# A helical minibinder against sporulation initiation phosphotransferase F

The binder covered an aromatic patch, edged by charged side chains and neighbouring loops, on sporulation initiation phosphotransferase F from Verrucomicrobiota. All structures and binding outcomes here were computed, and none was measured.

Target sequence: MPRPLILTIDDSKALRLFIAKALANFQCDTDEASNGFNAFFAIERARPDLILLDVLMPVMEGWETLRRLKAAPELADIPVIMLTSPADRPLIAELLTMGAAGTVMKPFNEAALLEAIKPVLKLKPAKR

Starting binder: SSEEEKQRLFDRFFDLYREHMRAVRRGDGEEARRLKKELEKAFERINEFFEEEERRERERERRRQ

Structure prediction before any mutation:
């Protein structure tokens, strides 16, 4: 079984590093993008098995990024978990209707992140 | 308007992205490379749009001070 690839799309370098460190405890590869357009170049290089997508980003917001991902039949099968803030709470139902596979509310710890991932992607712990 | 121009630039990028994916899938390497160059140009135009928007915002802020 090849290692799953998880792409994190978020303009916060600190958050991307936190997520990568949390996922280093598991048998998976990680990639990152700081905005929606760089995400599409990253996907072209290597198709992910899961996308973690921030809602608020400069240039192209996560809502638009999700819409573009789900509108492309070649990409619509990739599960997308939205990284939300309390300000995004009114949008959560719409994001799920648009095809998001789930959400996780910022700030989150490792356990909350993994609970959000568990329903959509099986992760095996890293061998010591 | 600025919003209408933004949407036209986004639409062009994603049209090219989709054509590029189709060329790669059918094994048309020459067309895939051509479309990749077009995609990079479309992204450069998007970056220029936001650089100009940032310049206009800085000018507006100076006038308010």
């Amino acid at each position: 079984m090849p290692r799953p690839l998880i792409l994190t799309i978020d303009d916060s370098k600190a958050l991307r590093l936190f997520i990568a460190k949390a996922l280093a405890n598991f048998q998976c590869d990680t990639d990152e993008a700081s905005n929606g357009f760089n995400a599409f170049f990253a996907i072209e290089r290597a198709r992910p098995d899961l996308i973690l997508l921030d809602v608020l980003m400069p240039v192209m917001e996560g809502w638009e990024t999700l819409r573009r991902l789900k509108a492309a039949p070649e990409l619509a099968d990739i599960p997308v978990i939205m990284l939300t803030s309390p300000a995004d709470r009114p949008l959560i139902a719409e994001l799920l209707t648009m095809g998001a596979a789930g959400t996780v509310m910022k700030p989150f710890n490792e356990a909350a992140l993994l609970e959000a991932i568990k329903p959509v992607l099986k992760l095996k712990p890293a061998k010591r | 308007s600025s919003e209408e121009e933004k949407q036209r630039l986004f639409d062009r990028f994603f049209d090219l992205y989709r054509e590029h994916m189709r060329a790669v899938r059918r094994g048309d390497g020459e067309e895939a490379r051509r479309l990749k160059k077009e995609l990079e140009k479309a992204f450069e135009r998007i970056n220029e749009f936001f650089e100009e928007e940032e310049r206009r915002e800085r000018e507006r802020e100076r006038r308010r001070q």

Two binder helices lay across target Phe37, Phe40 and Phe41. Each mutant was compared with the parent sequence, meaning the best design at that point. Residues belong to the binder unless marked as the target's.

1. Phe10Val, Tyr17Phe, Arg18Gly and His20Leu changed first-helix residues that together touched target Phe37, Phe40, Glu44, Met60 and Ala71. Predicted binding was reduced. No reliable pose emerged, though valine and glycine may have weakened the helix.

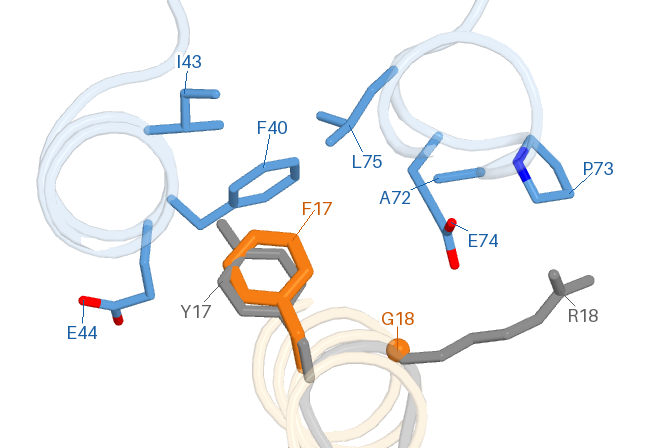
Tyr17Phe and Arg18Gly near target Phe40, Glu44 and Leu75, with old side chains gray, new ones orange and target residues blue. In every panel, a dashed line is a polar contact in that particular model; some don't hold up in repeat predictions, and the text doesn't count them.

2. Asp11Glu, Tyr17Phe, Arg22Asp and Arg45Ala came together. Asp11 had paired with target Arg68 and Tyr17 had hydrogen-bonded to the target backbone, while the arginines made little or no contact. The set was computed to be unfavorable. Glu11 kept the salt bridge and Phe17 met target Phe40 and Leu75, but Met21 lost target Glu74 and Leu75. Asp22 may have repelled that glutamate.

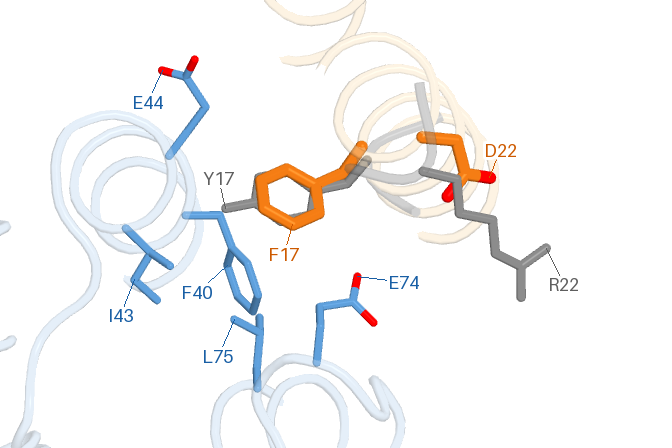
Tyr17Phe and Arg22Asp near target Phe40, Glu74 and Leu75.

3. Lys36Ser and Leu39Met replaced two second-helix neighbours of target Phe41; the lysine had also paired with target Glu44. The mutations were predicted to destabilize the complex. Met39 still reached the ring, but Ser36 only grazed the glutamate, suggesting that the lost salt bridge mattered.

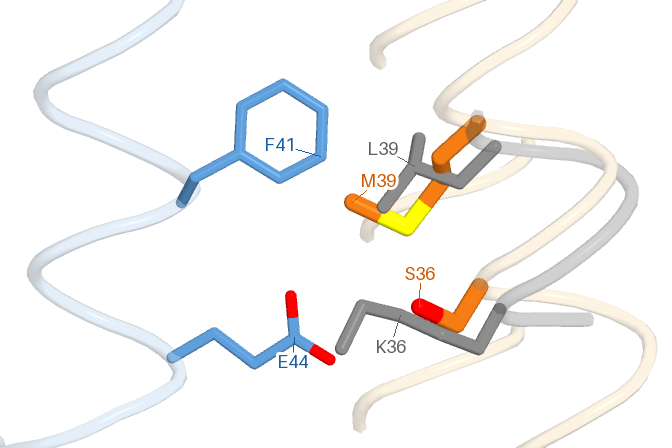
Lys36Ser and Leu39Met beside target Phe41 and Glu44.

4. Phe10Lys replaced a ring lying against target Phe37 and Met60, and Arg18Ile a hydrogen-bond donor to the backbone of target Ala71. Predicted binding was essentially unchanged. Lys10 retained target Phe37 and formed a salt bridge with target Glu64, perhaps offsetting the lost contacts.

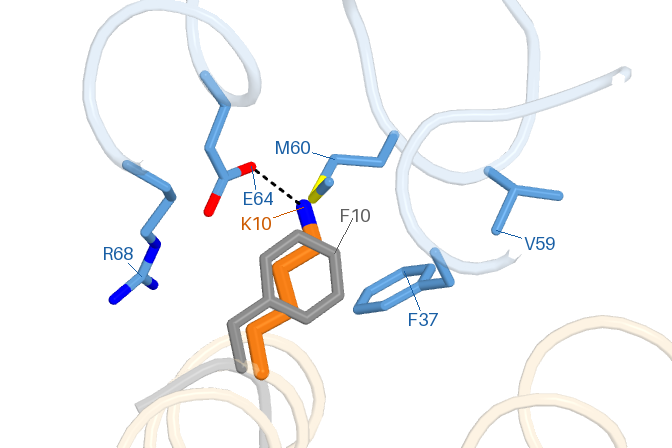
Phe10Lys among target Phe37, Met60 and Glu64.

5. Phe14Tyr, His20Arg, Met21His and Phe50Met were combined. Phe14 had nestled among target Phe37, Phe40, Met60 and Arg68, with the others touching the patch's rim. Predicted binding fell sharply. The mutant could not be placed confidently; burying a hydroxyl at position 14 was one possible cost.

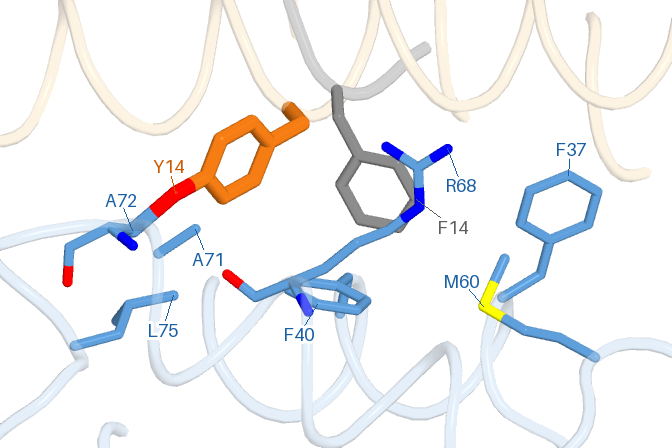
Phe14Tyr among target Phe37, Phe40, Met60 and Arg68.

6. Asp11Glu and Tyr17Phe returned with Glu40Ile and Phe43Tyr. Glu40 had only brushed target Phe41, while Phe43 rested on target Phe37 and Phe41. Predicted binding improved, and all four entered the parent sequence. Ile40 now lay against target Phe41, and Tyr43 added hydrogen bonds to target Asn35 and Asn38 while keeping its ring contacts. These additions plausibly explained the gain, although neither was isolated.

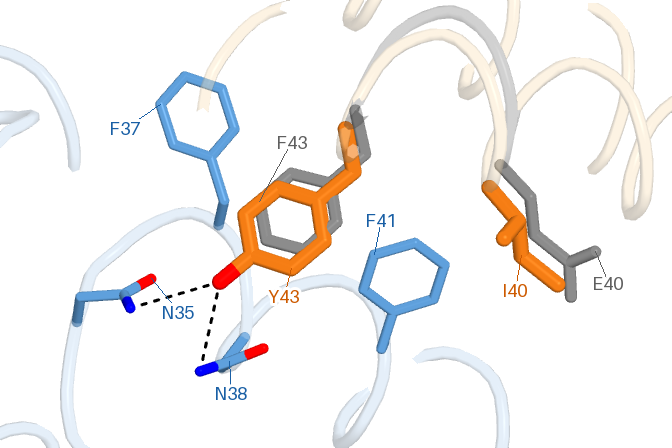
Phe43Tyr and Glu40Ile near target Asn35, Asn38 and Phe41.

7. Phe14Gln and Met21Asp altered the ring facing target Phe37 and Phe40 and a methionine that now just skimmed target Glu74. The pair was computed to be strongly unfavorable. No dependable pose was found, probably because glutamine suited the hydrophobic site poorly or aspartate faced an acidic rim.

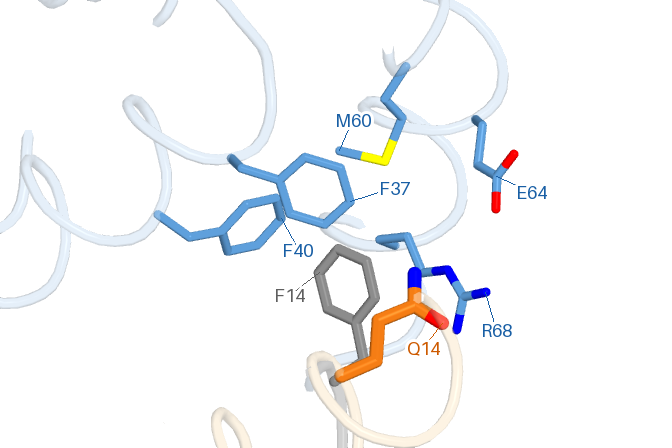
Phe14Gln, overlaid on the parent's pose, near target Phe37, Phe40 and Met60.

8. Lys6Arg and Val24Lys changed two positions without steady target contacts. They were predicted to stabilize the complex and were carried forward. Arg6 paired with target Glu64, while Lys24 engaged target Glu44 through a salt bridge and a hydrogen bond to its backbone. Long, positive side chains apparently suited these acidic edges.

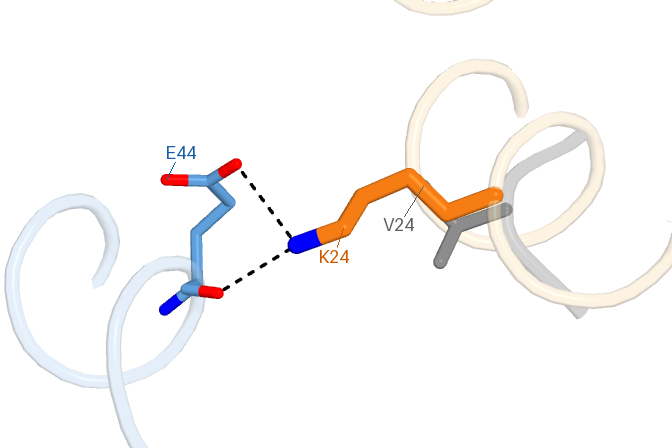
Val24Lys beside target Glu44.

9. Phe10Tyr, Phe14Trp, Lys24His and Ile40Phe enlarged three residues on the aromatic patch and replaced a partner of target Glu44. Predicted binding was greatly reduced. The pose was uncertain, leaving crowding and lost charge as possible causes.

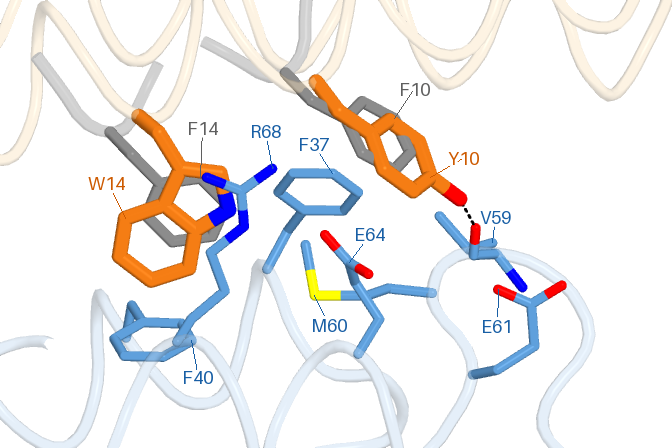
Phe10Tyr and Phe14Trp near target Phe37, Phe40 and Met60.

10. Phe10Ala removed a ring touching target Phe37, Met60 and Glu64, and His20Leu replaced a hydrogen-bond partner of target Glu44. The computed effect was unfavorable. Ala10 reached only target Phe37, while Leu20 stayed against target Glu44 without the bond. Thinner packing at position 10 seemed the likelier cost.

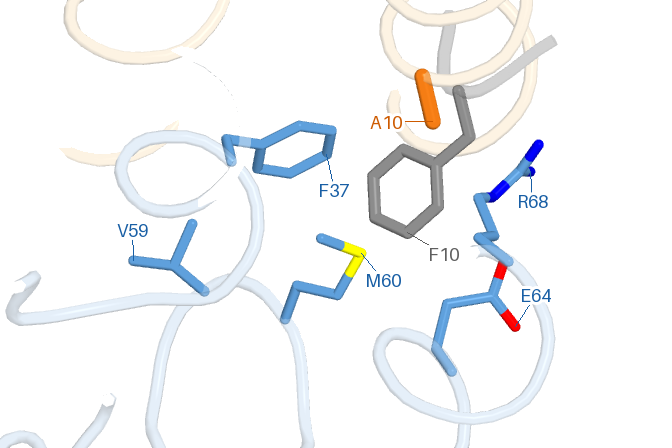
Phe10Ala near target Phe37, Met60 and Glu64.

11. Phe13Tyr, Phe14Ile, Phe17Leu and Phe50Met changed three rings around target Phe40 and one on target Val59. This was predicted to destabilize the complex severely. Modelling gave no trustworthy arrangement; the aliphatic replacements may have fitted the target's rings poorly.

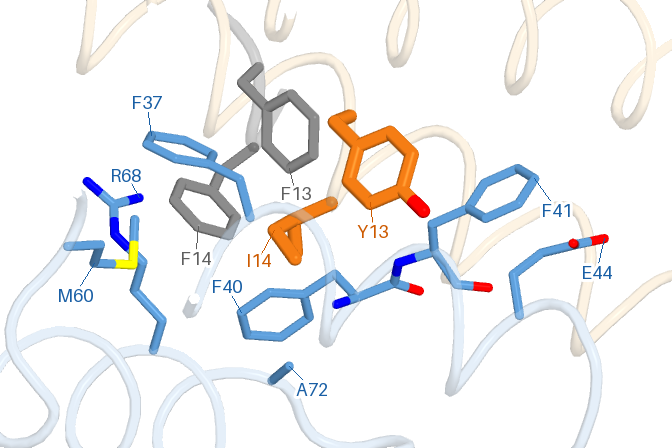
Phe13Tyr and Phe14Ile near target Phe37, Phe40 and Phe41.

12. Glu11Val, Phe17Tyr, Lys36Thr and Leu39Tyr affected salt bridges to target Arg68 and Glu44 and packing against target Phe40, Phe41 and Leu75. Predicted binding dropped steeply. New contacts could not be assigned, but removing two charge pairs probably contributed.

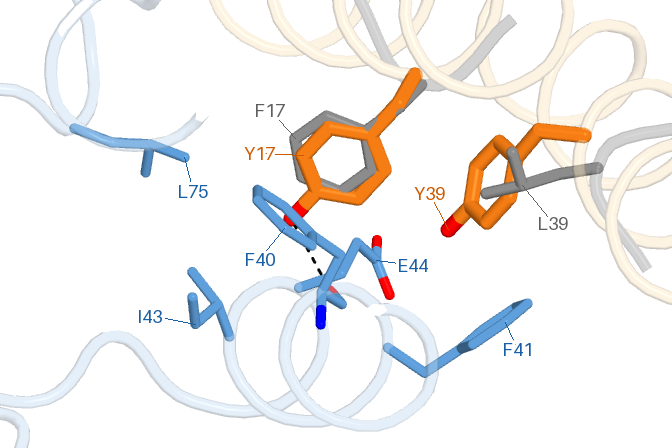
Phe17Tyr and Leu39Tyr near target Phe40, Phe41 and Leu75.

13. Phe10Ile and Met21Arg replaced the ring beside target Phe37 and Met60 and a methionine by then resting on target Glu44. The result was a large reduction in predicted binding. Without a credible pose, contacts offered no explanation.

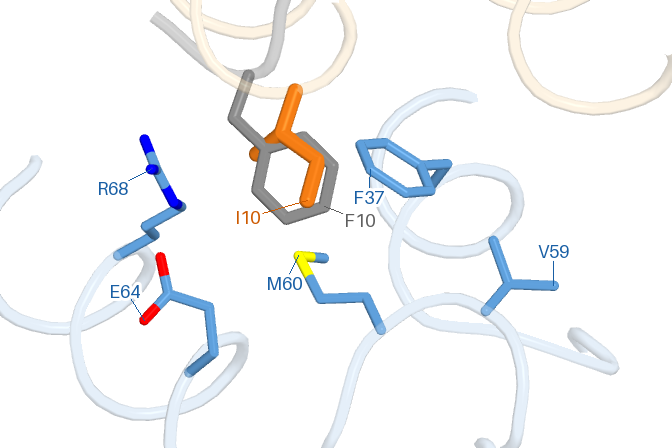
Phe10Ile near target Phe37 and Met60.

14. Lys36Glu reversed a charge paired with target Glu44, and Tyr43Phe removed the hydroxyl bonded to target Asn35 and Asn38. Together they were computed to be highly unfavorable. The binder's placement was unresolved. Since the starting design had accommodated Phe43, charge repulsion was the stronger suspect.

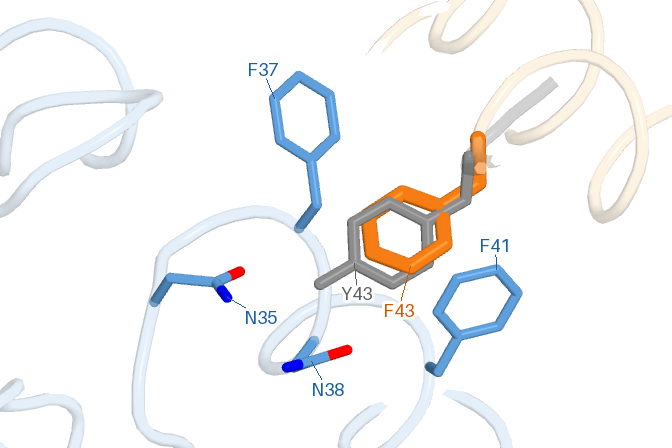
Tyr43Phe near target Asn35, Phe37 and Asn38.

15. Phe10Val, Glu11Asp, Met21Tyr and Lys24Tyr changed residues contacting target Phe37, Met60, Glu64, Arg68 and Glu44. Predicted binding was much reduced. Asp11 kept its salt bridge and Tyr21 reached target Glu74 and Leu75, but Val10 retained only target Phe37 and Tyr24 scarcely met target Glu44. Those losses, with weakened contacts at Ile40 and Tyr43, likely outweighed the gains.

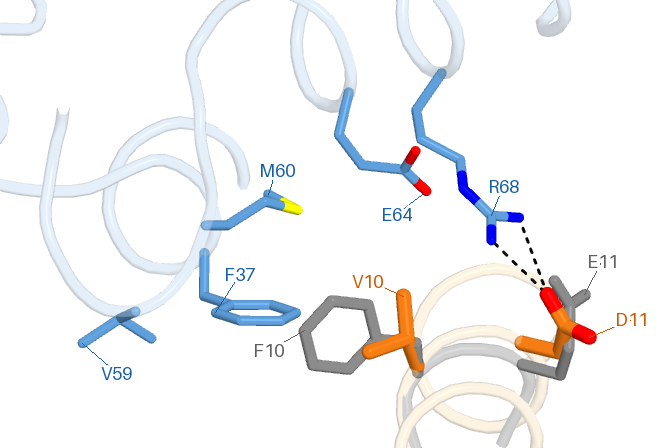
Phe10Val and Glu11Asp near target Phe37, Met60 and Arg68.

16. His20Leu and Asn47Ile replaced the histidine bonded to target Glu44 and an asparagine with no lasting target contact. The pair was computed to be favorable and joined the parent sequence. Leu20 lay along target Glu44, and Ile47 reached target Val59. As His20Leu also appeared in unfavorable mutants, the added hydrophobic contact was a plausible, unproven source of the gain.

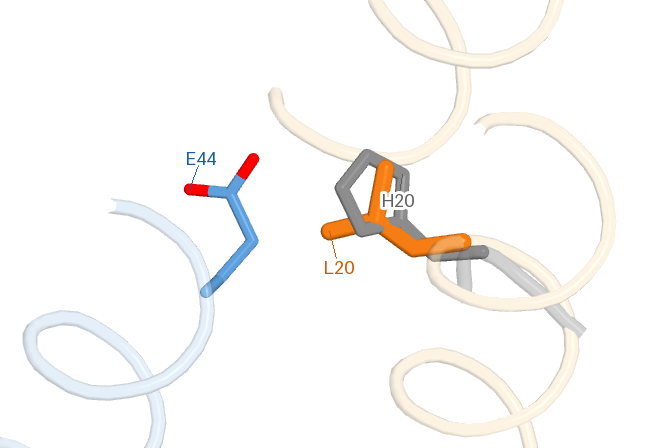
His20Leu beside target Glu44.

17. Lys24Thr and Ile47Val shortened the partners of target Glu44 and Val59, respectively. Predicted binding was reduced. Thr24 hardly reached the glutamate and Val47 had no steady contact, suggesting that both sites needed longer side chains.

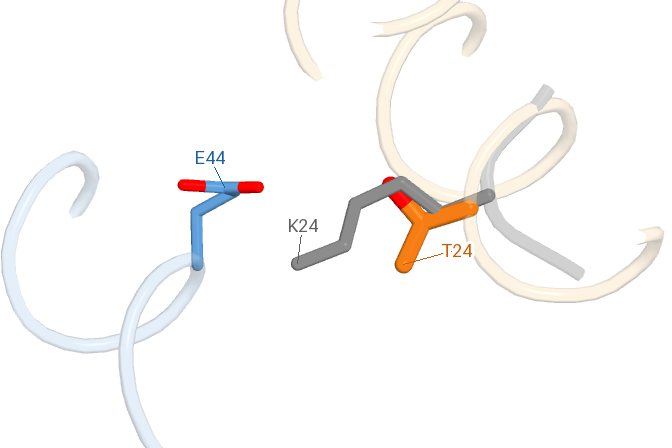
Lys24Thr beside target Glu44.

18. Arg6Lys changed a residue no longer in steady contact, and Lys24Met removed a charge paired with target Glu44. The mutations were predicted to destabilize the complex. Lys6 stayed clear of the target, while Met24 touched the glutamate without a salt bridge or hydrogen bond. Length alone was apparently insufficient.

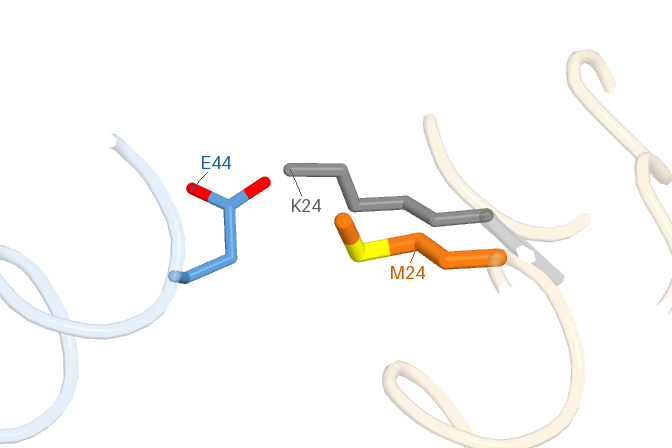
Lys24Met beside target Glu44.

19. Phe13Arg and Lys24Tyr replaced a ring touching target Phe37, Phe40 and Phe41 and the lysine on target Glu44. The computed effect was strongly unfavorable. No clear pose remained, consistent with putting a charge into the aromatic core while removing one from the rim.

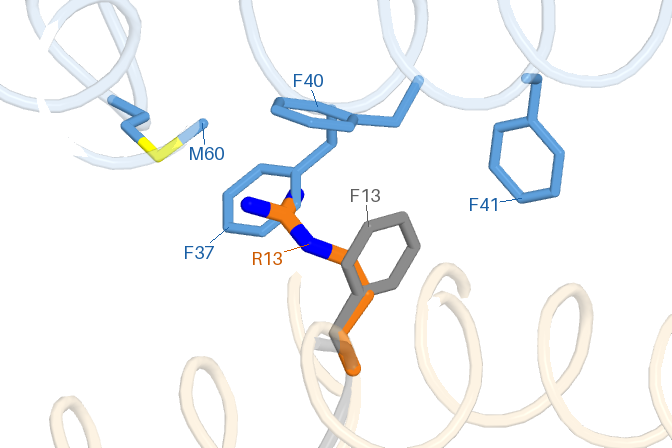
Phe13Arg, overlaid on the parent's pose, near target Phe37, Phe40 and Phe41.

Mutant 16 was the best design overall, with a confidently modelled interface and predicted binding greatly improved over the start. It carried Lys6Arg, Asp11Glu, Tyr17Phe, His20Leu, Val24Lys, Glu40Ile, Phe43Tyr and Asn47Ile.

Final binder: SSEEERQRLFERFFDLFRELMRAKRRGDGEEARRLKKELIKAYERIIEFFEEEERRERERERRRQ

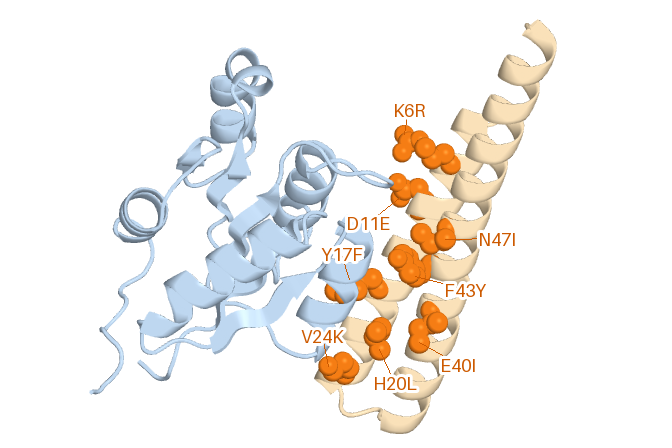
The final complex, with the target pale blue, the binder pale orange and side chains differing from the start as orange spheres.

The predictions favored a core of phenylalanines at binder positions 10, 13, 14 and 17, covering target Phe37, Phe40, Phe41 and Met60, although lysine appeared tolerable at 10. Hydrophobic Leu39, Ile40 and Ile46 flanked the target's rings, Ile47 and Phe50 covered target Val59, and Tyr43 combined ring packing with hydrogen bonds to target Asn35 and Asn38. At the rim, the favored design matched charges: Lys24 and Lys36 with target Glu44, Glu11 with target Arg68, and Arg25 with target Glu74.

The predictions disfavored mutants that replaced Phe13 or Phe14, put small or branched residues at 10, or removed either lysine facing target Glu44. Because every mutant combined several mutations, these preferences for single positions remained inferences.